# A helical minibinder against glycine cleavage system H protein

Our target is the glycine cleavage system H protein of Xanthomonas campestris pv. campestris: MSEIPGDLKFLKSHEWARVEGNGRVTVGISDHAQGLLGDLVYVELPAVGDTVQAGNGAAVVESVKAASDVYSPVTGTVVEVNASLSDKPETINEDAYGEGWIFVVEIDDKEQLNELLAPDDYAELLEDDAH

We start from this 66-residue minibinder: SEAEELMRAIREALEIFARLYERIIRKYRRNGGEESEEDVFRKLLSILSRMLEYIEREIREYLESQ

Predicted complex (target, then binder):
């Protein structure tokens, strides 16, 4: 069972959010999600300046056997993307919670973070799904 | 059957490559040289190599299980 970082928030669809403290939220997919997908070969990144909506698709990750939308955990404006994923998408497989970050959203309303799962709740969700 | 499942997995992987190829080529043409042709072909080669590695592994595992 992979370790769930204590400083992140999660969606039930397996995206993570790291609150950076400057109105920015970094987004990626969990180690569980990359394991289900397998070896990633392509990432469709959003554009800097795009508006994203909480719960809606913002990026796409594709493996040799599956494709998945990456849903934004928050509503806001994309201010940064991990451009290296265009050349090395396997970084997500190798370091899902670190170098495998996908995009950064600038938010105005921090109350939306209250809708996200805490690490313990996400861990419980993973255990329930195993049954 | 295991053979039919393998055939489906191979077909699905090939369909994924075809879709990615079209998307990558369309983006290259739209962007008017932002990426070099060499960069586009290196990306396609990387994707193709990983897909072939997956397909080879799946076939080998099937044959070894017989």
């Amino acid at each position: 069972m992979s370790e769930i970082p204590g400083d992140l928030k999660f969606l039930k669809s397996h995206e993570w959010a790291r609150v950076e403290g400057n109105g920015r939220v970094t987004v990626g997919i969990s180690d569980h999600a990359q394991g289900l997908l397998g070896d990633l070969v392509y990432v469709e990144l959003p554009a800097v300046g795009d508006t994203v909506q909480a719960g809606n698709g913002a990026a796409v990750v594709e493996s040799v056997k599956a494709a998945s939308d990456v849903y934004s955990p928050v509503t806001g404006t994309v201010v940064e993307v991990n451009a290296s994923l265009s050349d090395k998408p396997e970084t997500i497989n190798e370091d899902a919670y670190g170098e495998g970050w996908i995009f950064v959203v600038e938010i105005d309303d921090k109350e939306q973070l209250n809708e996200l799962l805490a690490p313990d709740d996400y861990a419980e969700l993973l255990e329930d799904d195993a049954h | 059957s295991e053979a039919e499942e393998l055939m489906r997995a191979i077909r699905e992987a090939l369909e994924i490559f075809a879709r990615l190829y079209e998307r990558i080529i369309r983006k290259y043409r739209r962007n008017g040289g932002e990426e070099s042709e060499e960069d586009v072909f290196r990306k396609l080669l990387s994707i193709l190599s990983r897909m072939l590695e997956y397909i080879e592994r799946e076939i080998r595992e099937y044959l070894e299980s017989q």

Let's walk across the site. The target's strands offer Val41 and Tyr42 for packing, along with the acidic Glu44 and Glu62. A loop presents Val64 and Lys65, and a helical region carries Ser86, Asp87 and Glu90. The binder's first helix lies against target Tyr42, Glu62 and Lys65, while its second covers Val41 and reaches the loop.

Every structure and outcome here comes from a structural model, so treat each as a plausible prediction that no experiment has checked. Each step alters the best design so far, which we call the incumbent.

## Around the target's Val64 loop

We begin in the first helix with Glu12Asn and Ala13Ser, and the design is predicted to bind far more tightly. Binder Glu12 has no stable partner, and Ala13 only grazes target Val64. Now Asn12 hydrogen-bonds to the target backbone at Lys65, and Ser13 does so at Val64. Short polar side chains seem to suit this loop, though this step cannot divide the credit. Both changes carry forward.

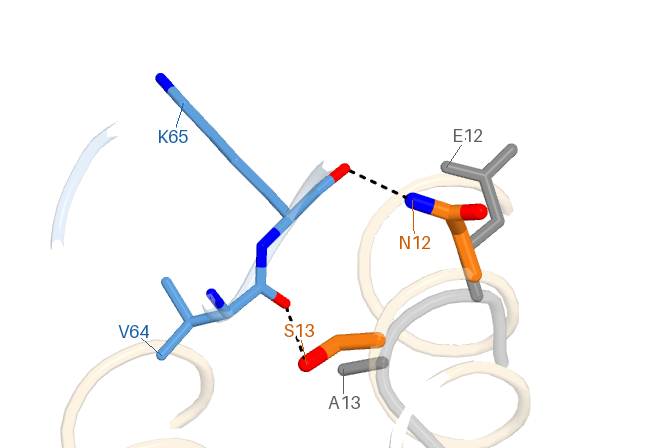
Binder Glu12Asn and Ala13Ser beside target Val64 and Lys65, with old side chains gray, new ones orange and target residues blue. Each close-up shows one of several predicted models, with close polar atoms joined by dashes; the text counts only contacts that most of the models share.

Next come Met51Gln and Glu56Asp in the second helix. This pair is predicted to bind more weakly, and the incumbent stays. Gln51 keeps methionine's contact with target Val64 and adds a hydrogen bond to its backbone, while position 56 remains out of contact. Binder Arg50, however, loses a hydrogen bond to the backbone of target Leu40. Perhaps the new bond cannot repay the cost of taking an amide out of water.

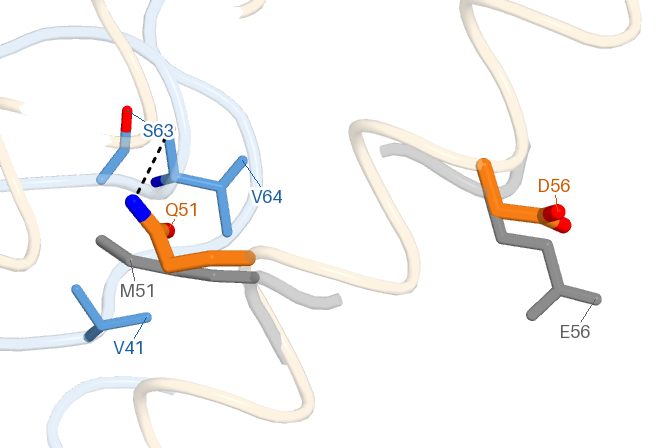
Binder Met51Gln and Glu56Asp, with target Val41, Ser63 and Val64.

## Along the binder's two helices

With Leu20Tyr and Met51Val, one in each helix, predicted binding is weaker, and neither change is kept. Val51 still meets target Val64. But where Leu20 rests against target Tyr42, Tyr20 merely brushes Val41. Binder Ile24 and Arg50 also lose their packing against the target, suggesting that the larger ring pushes the surfaces out of register.

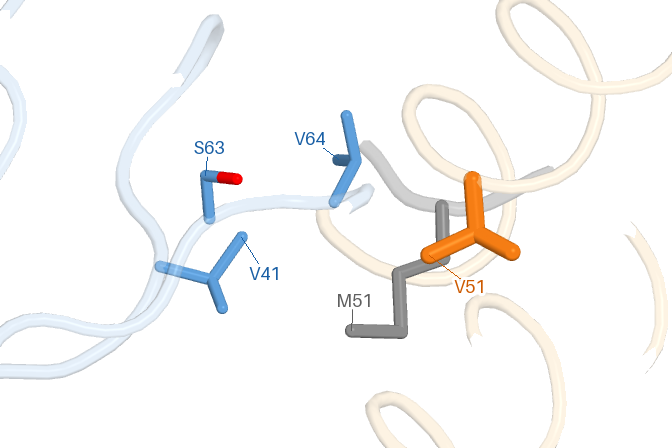
Binder Met51Val beside target Val41, Ser63 and Val64.

Now take Arg8Glu and Glu22Asp in the first helix, with Lys43Leu in the second. Predicted binding hardly moves, so the incumbent remains. Positions 8 and 22 make no lasting contact either way, and Leu43 gives up only a faint touch on target Ser86. A salt bridge appears between binder Arg57 and target Asp39, without net benefit.

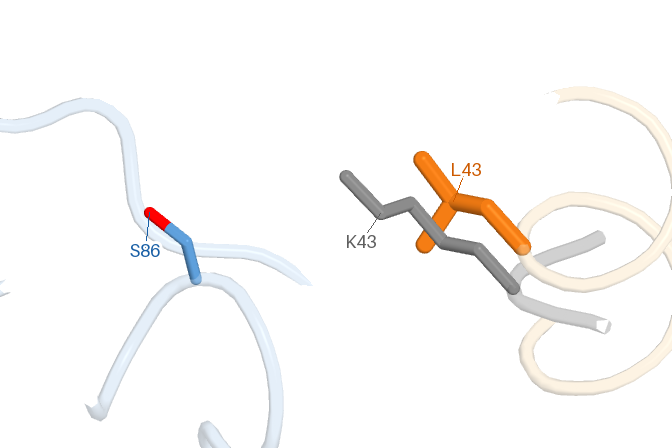
Binder Lys43Leu with target Ser86.

Ile16Tyr, alone in the first helix, is predicted to bind far more weakly and is dropped. Ile16 nestles against target Lys65 and Ala66; with tyrosine there, the binder cannot be placed reliably at all. We have no new contacts to read, but the space probably cannot hold a large ring.

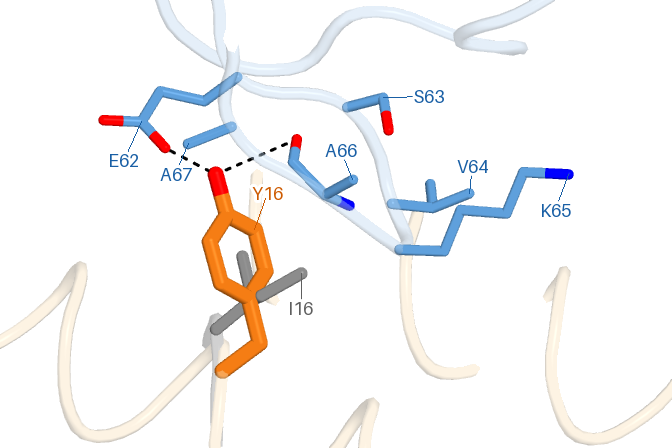
Binder Ile16Tyr beside the target stretch from Glu62 to Ala67.

The next step combines Arg50Lys, Glu56Asp and Glu64Ala in the binder's second helix. It is predicted to bind slightly more tightly and becomes the incumbent. Like arginine, Lys50 lies against target Val41 and pairs its charge with Glu90, though it lacks the hydrogen bond to Leu40. Binder positions 56 and 64 stay clear of the target. The contacts do not explain this small gain.

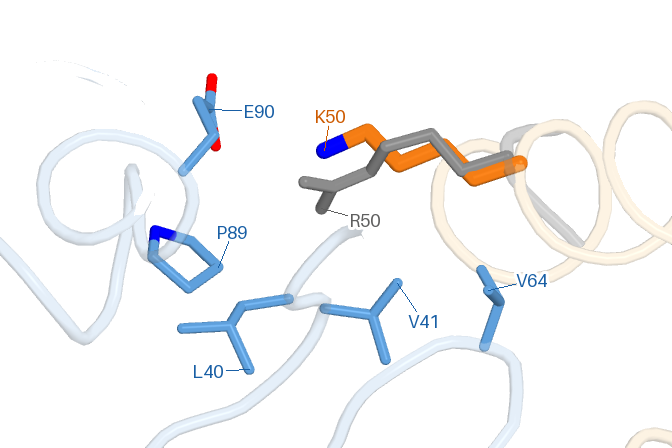
Binder Arg50Lys among target Leu40, Val41 and Glu90.

Met51Phe with Asp56Ser is predicted to bind about as tightly as the incumbent, which we retain. The phenylalanine reaches target Val41 as well as Val64, while position 56 still has no partner. Elsewhere, contacts are traded: binder Lys43 gains a salt bridge to target Asp87, for example, while binder Ile24 leaves target Tyr42. Gains and losses may simply cancel.

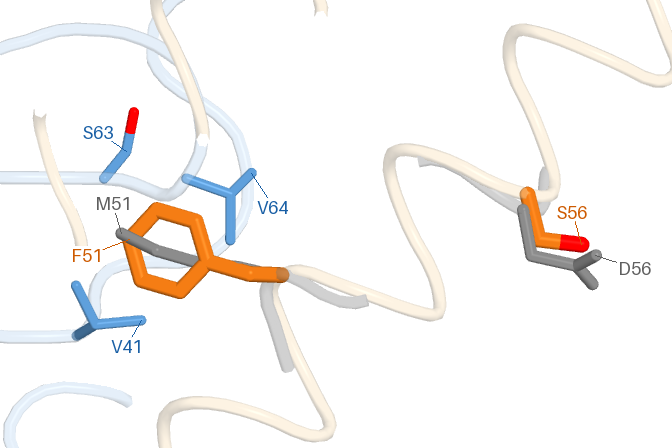
Binder Met51Phe and Asp56Ser, with target Val41, Ser63 and Val64.

What about Lys27Phe, Ile47Val and Tyr54Leu, spread over both helices? Together they are predicted to bind far more weakly, and we discard them. In the incumbent, Lys27 skims target Tyr42, Ile47 covers target Val41, and Tyr54 lies across target Val64 and Lys65. The variant has no dependable bound arrangement. Shrinking the side chains at 47 and 54 may remove needed packing, but we cannot blame any one change.

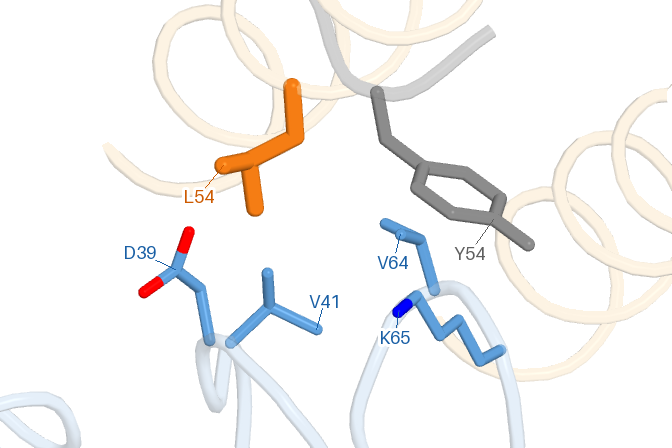
Binder Tyr54Leu with target Asp39, Val41, Val64 and Lys65.

## Over the target's Tyr42 and Glu62

Leu20Val, in the first helix, is predicted to bind more tightly and gives us a new incumbent. Valine touches the same target residues as leucine, Tyr42 and Glu62, and binder Lys43 gains a salt bridge to target Asp87. Because this change comes alone, it earns the credit. The shorter side chain plausibly lets the helices settle better, which fits the earlier result involving tyrosine here.

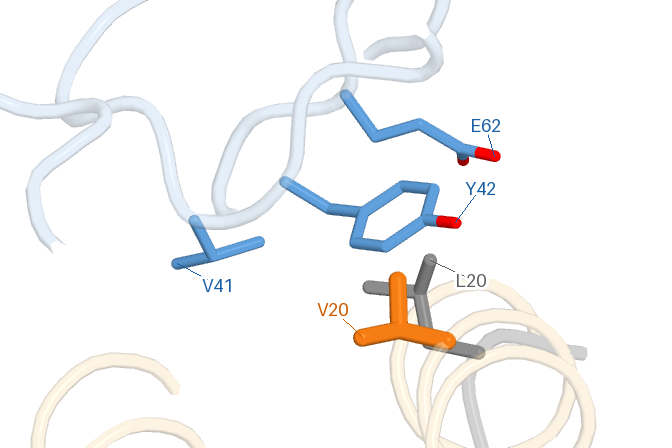
Binder Leu20Val beside target Val41, Tyr42 and Glu62.

On the same helix, Arg19Lys and Ile24Tyr make predicted binding far weaker, so the incumbent stands. Arg19 forms a salt bridge with target Glu62, which the shorter lysine fails to hold despite its matching charge. Tyr24 exchanges isoleucine's packing against target Tyr42 for a hydrogen bond to the backbone of Ser86. Binder Lys27 and Lys43 find new partners in the target's helical region, while binder Ile16 loses target Lys65. That pattern suggests a shift away from the loop, which either change could cause.

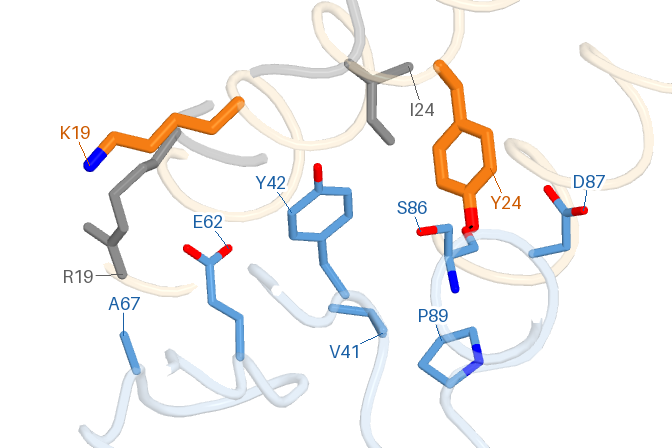
Binder Arg19Lys and Ile24Tyr, with target Tyr42, Glu62, Ser86 and Asp87.

Now consider Arg19Glu with Lys50Tyr. This design is predicted to bind more weakly and is set aside. Glu19 puts a negative charge beside target Glu62, where arginine supplies a positive one. Tyr50 contacts target Asp39 and Val41 but forfeits lysine's salt bridge to Glu90. Both changes probably match this acidic surface less well.

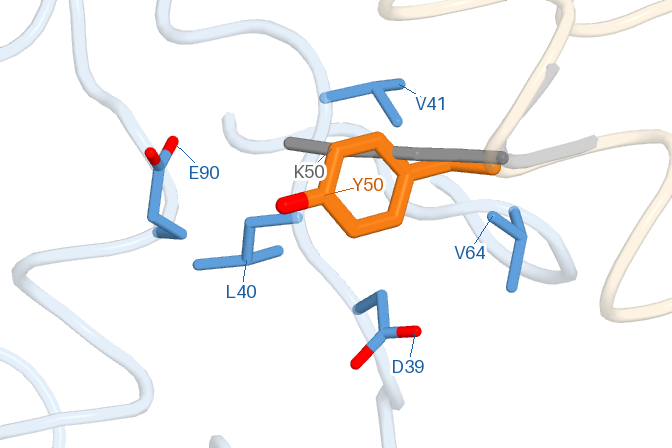
Binder Lys50Tyr among target Asp39, Val41 and Glu90.

Ile16Ser, Val20Arg and Arg23Asp fall on successive turns of the first helix, and the result is predicted to bind far more weakly. The incumbent's residues cover target Lys65, Ala66, Tyr42 and Glu62, with Arg23 forming salt bridges to target Glu44 and Glu62. The variant yields no trustworthy complex and goes no further. Losing nonpolar packing while bringing an acid toward other acids is a likely explanation.

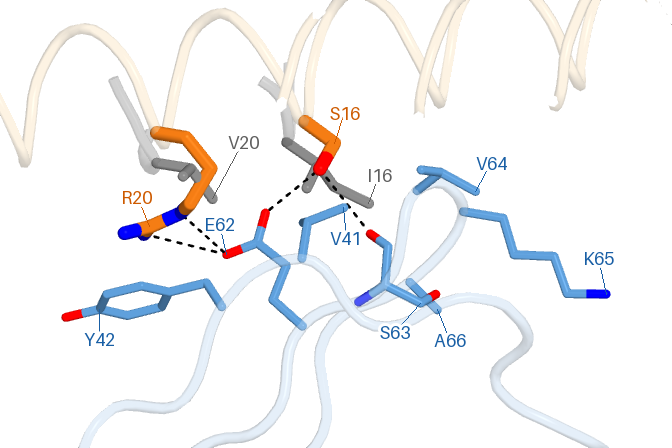
Binder Ile16Ser and Val20Arg, with target Tyr42, Glu62, Lys65 and Ala66.

## The target's loop and neighbouring strands

Tyr54Phe, in the second helix, leaves predicted binding essentially unchanged, and we keep tyrosine. Either ring lies against target Val64 and Lys65, so the hydroxyl appears to contribute little.

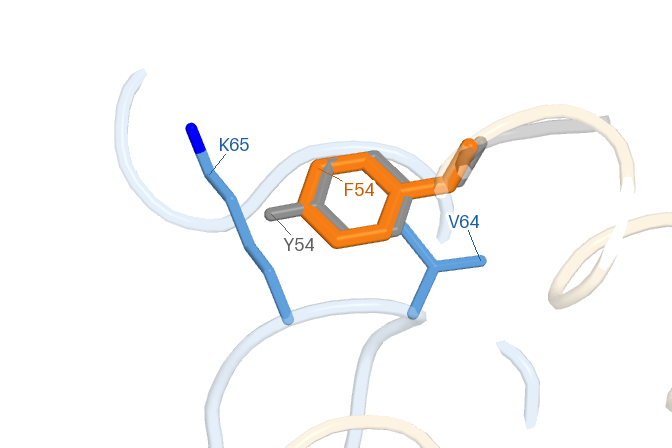
Binder Tyr54Phe beside target Val64 and Lys65.

With Ser13Ile in the first helix, the design is predicted to bind far more weakly. Serine hydrogen-bonds to the backbone of target Val64, whereas isoleucine only grazes Val64 and Lys65. Its side chain cannot make that bond and may be too bulky for so close an approach. Serine stays.

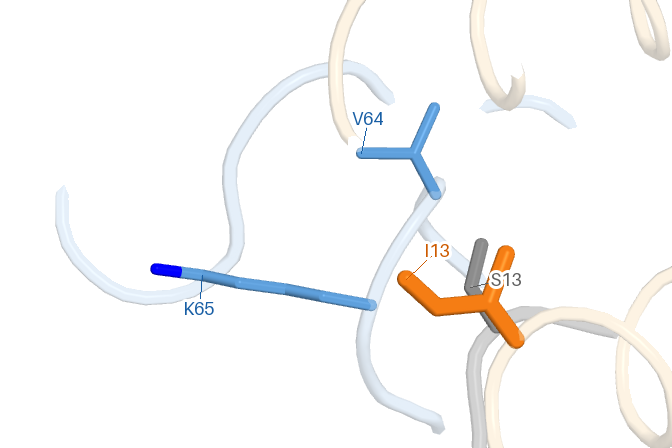
Binder Ser13Ile beside target Val64 and Lys65.

Back in the second helix, Met51Leu makes no appreciable difference to predicted binding, so methionine remains. Both side chains rest on target Val64, and one medium-sized nonpolar residue apparently serves as well as the other.

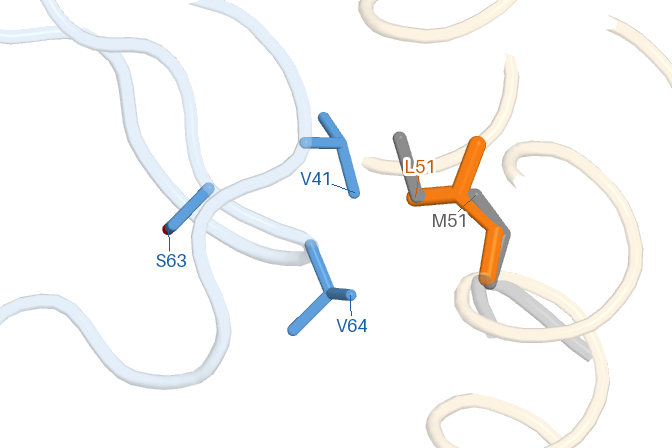
Binder Met51Leu with target Val41, Ser63 and Val64.

Asn12Val, in the first helix, is predicted to bind about as tightly as the incumbent and is not adopted. The hydrogen bond to the backbone of target Lys65 gives way to a light touch, while binder Lys43 gains one to the backbone of target Ser86. Taken with Ser13Ile, this suggests that Ser13 supplies most of our opening gain.

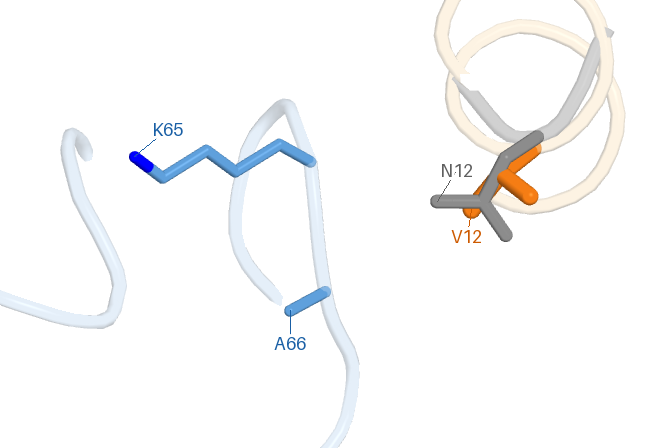
Binder Asn12Val beside target Lys65 and Ala66.

Further along that helix, Arg23Ala leaves predicted binding much as it is, and the incumbent keeps arginine. Alanine still touches target Tyr42 but cannot form the salt bridges to Glu44 and Glu62. Meanwhile, binder Lys27 gains a hydrogen bond to target Tyr42, and binder Met51 reaches target Val41. These contacts may compensate, or the bridges may be worth less than they look.

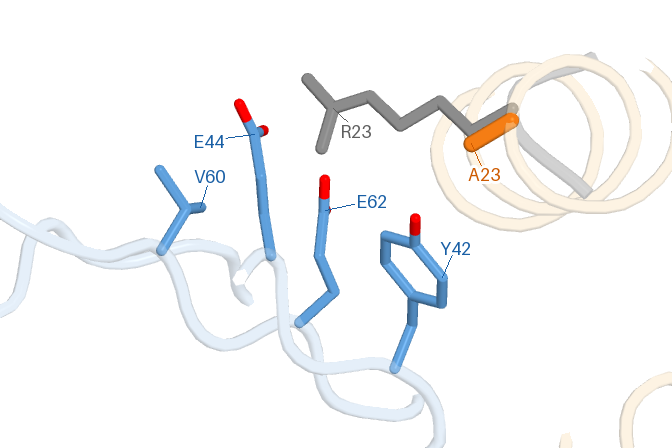
Binder Arg23Ala with target Tyr42, Glu44, Val60 and Glu62.

## The whole interface

Our best design is the incumbent established by Leu20Val: SEAEELMRAIRNSLEIFARVYERIIRKYRRNGGEESEEDVFRKLLSILSKMLEYIDREIREYLASQ

It carries Glu12Asn, Ala13Ser, Leu20Val, Arg50Lys, Glu56Asp and Glu64Ala. It is predicted to bind far more tightly than the starting design, though confidence in its modelled interface is only moderate.

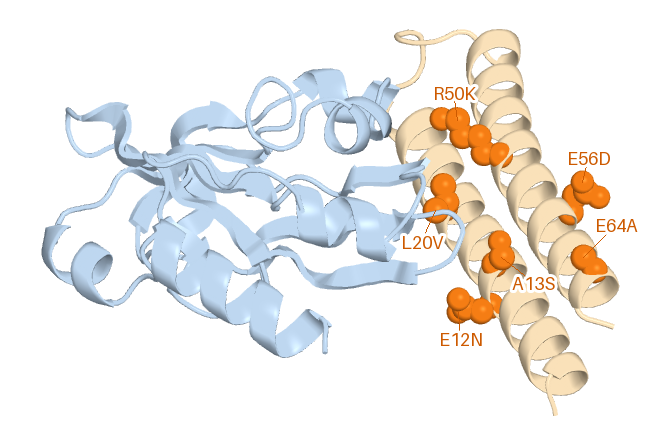
The final complex, with the target pale blue, the binder pale orange and side chains that differ from the start as orange spheres.

So what does this target want? At its loop, the predictions favor a small hydrogen-bonding side chain at binder position 13, reaching the backbone of target Val64. They favor aliphatic packing along the first helix, with Ile16 against target Lys65 and Ala66, and a compact Val20 joining Ile24 over target Tyr42. On the second helix, the best design covers target Val41 with Ile47, and the loop with a nonpolar residue at 51 and an aromatic ring at 54.

Positive charge appears useful at binder Arg19, facing target Glu62, and at position 50, facing target Glu90, although the evidence there, as at 24 and 47, comes from combined changes. Binder positions 12 and 23 look more forgiving. The predictions argue against bulk at 13, large rings at 16 and probably at 20 and 24, and acidic side chains facing the target's glutamates.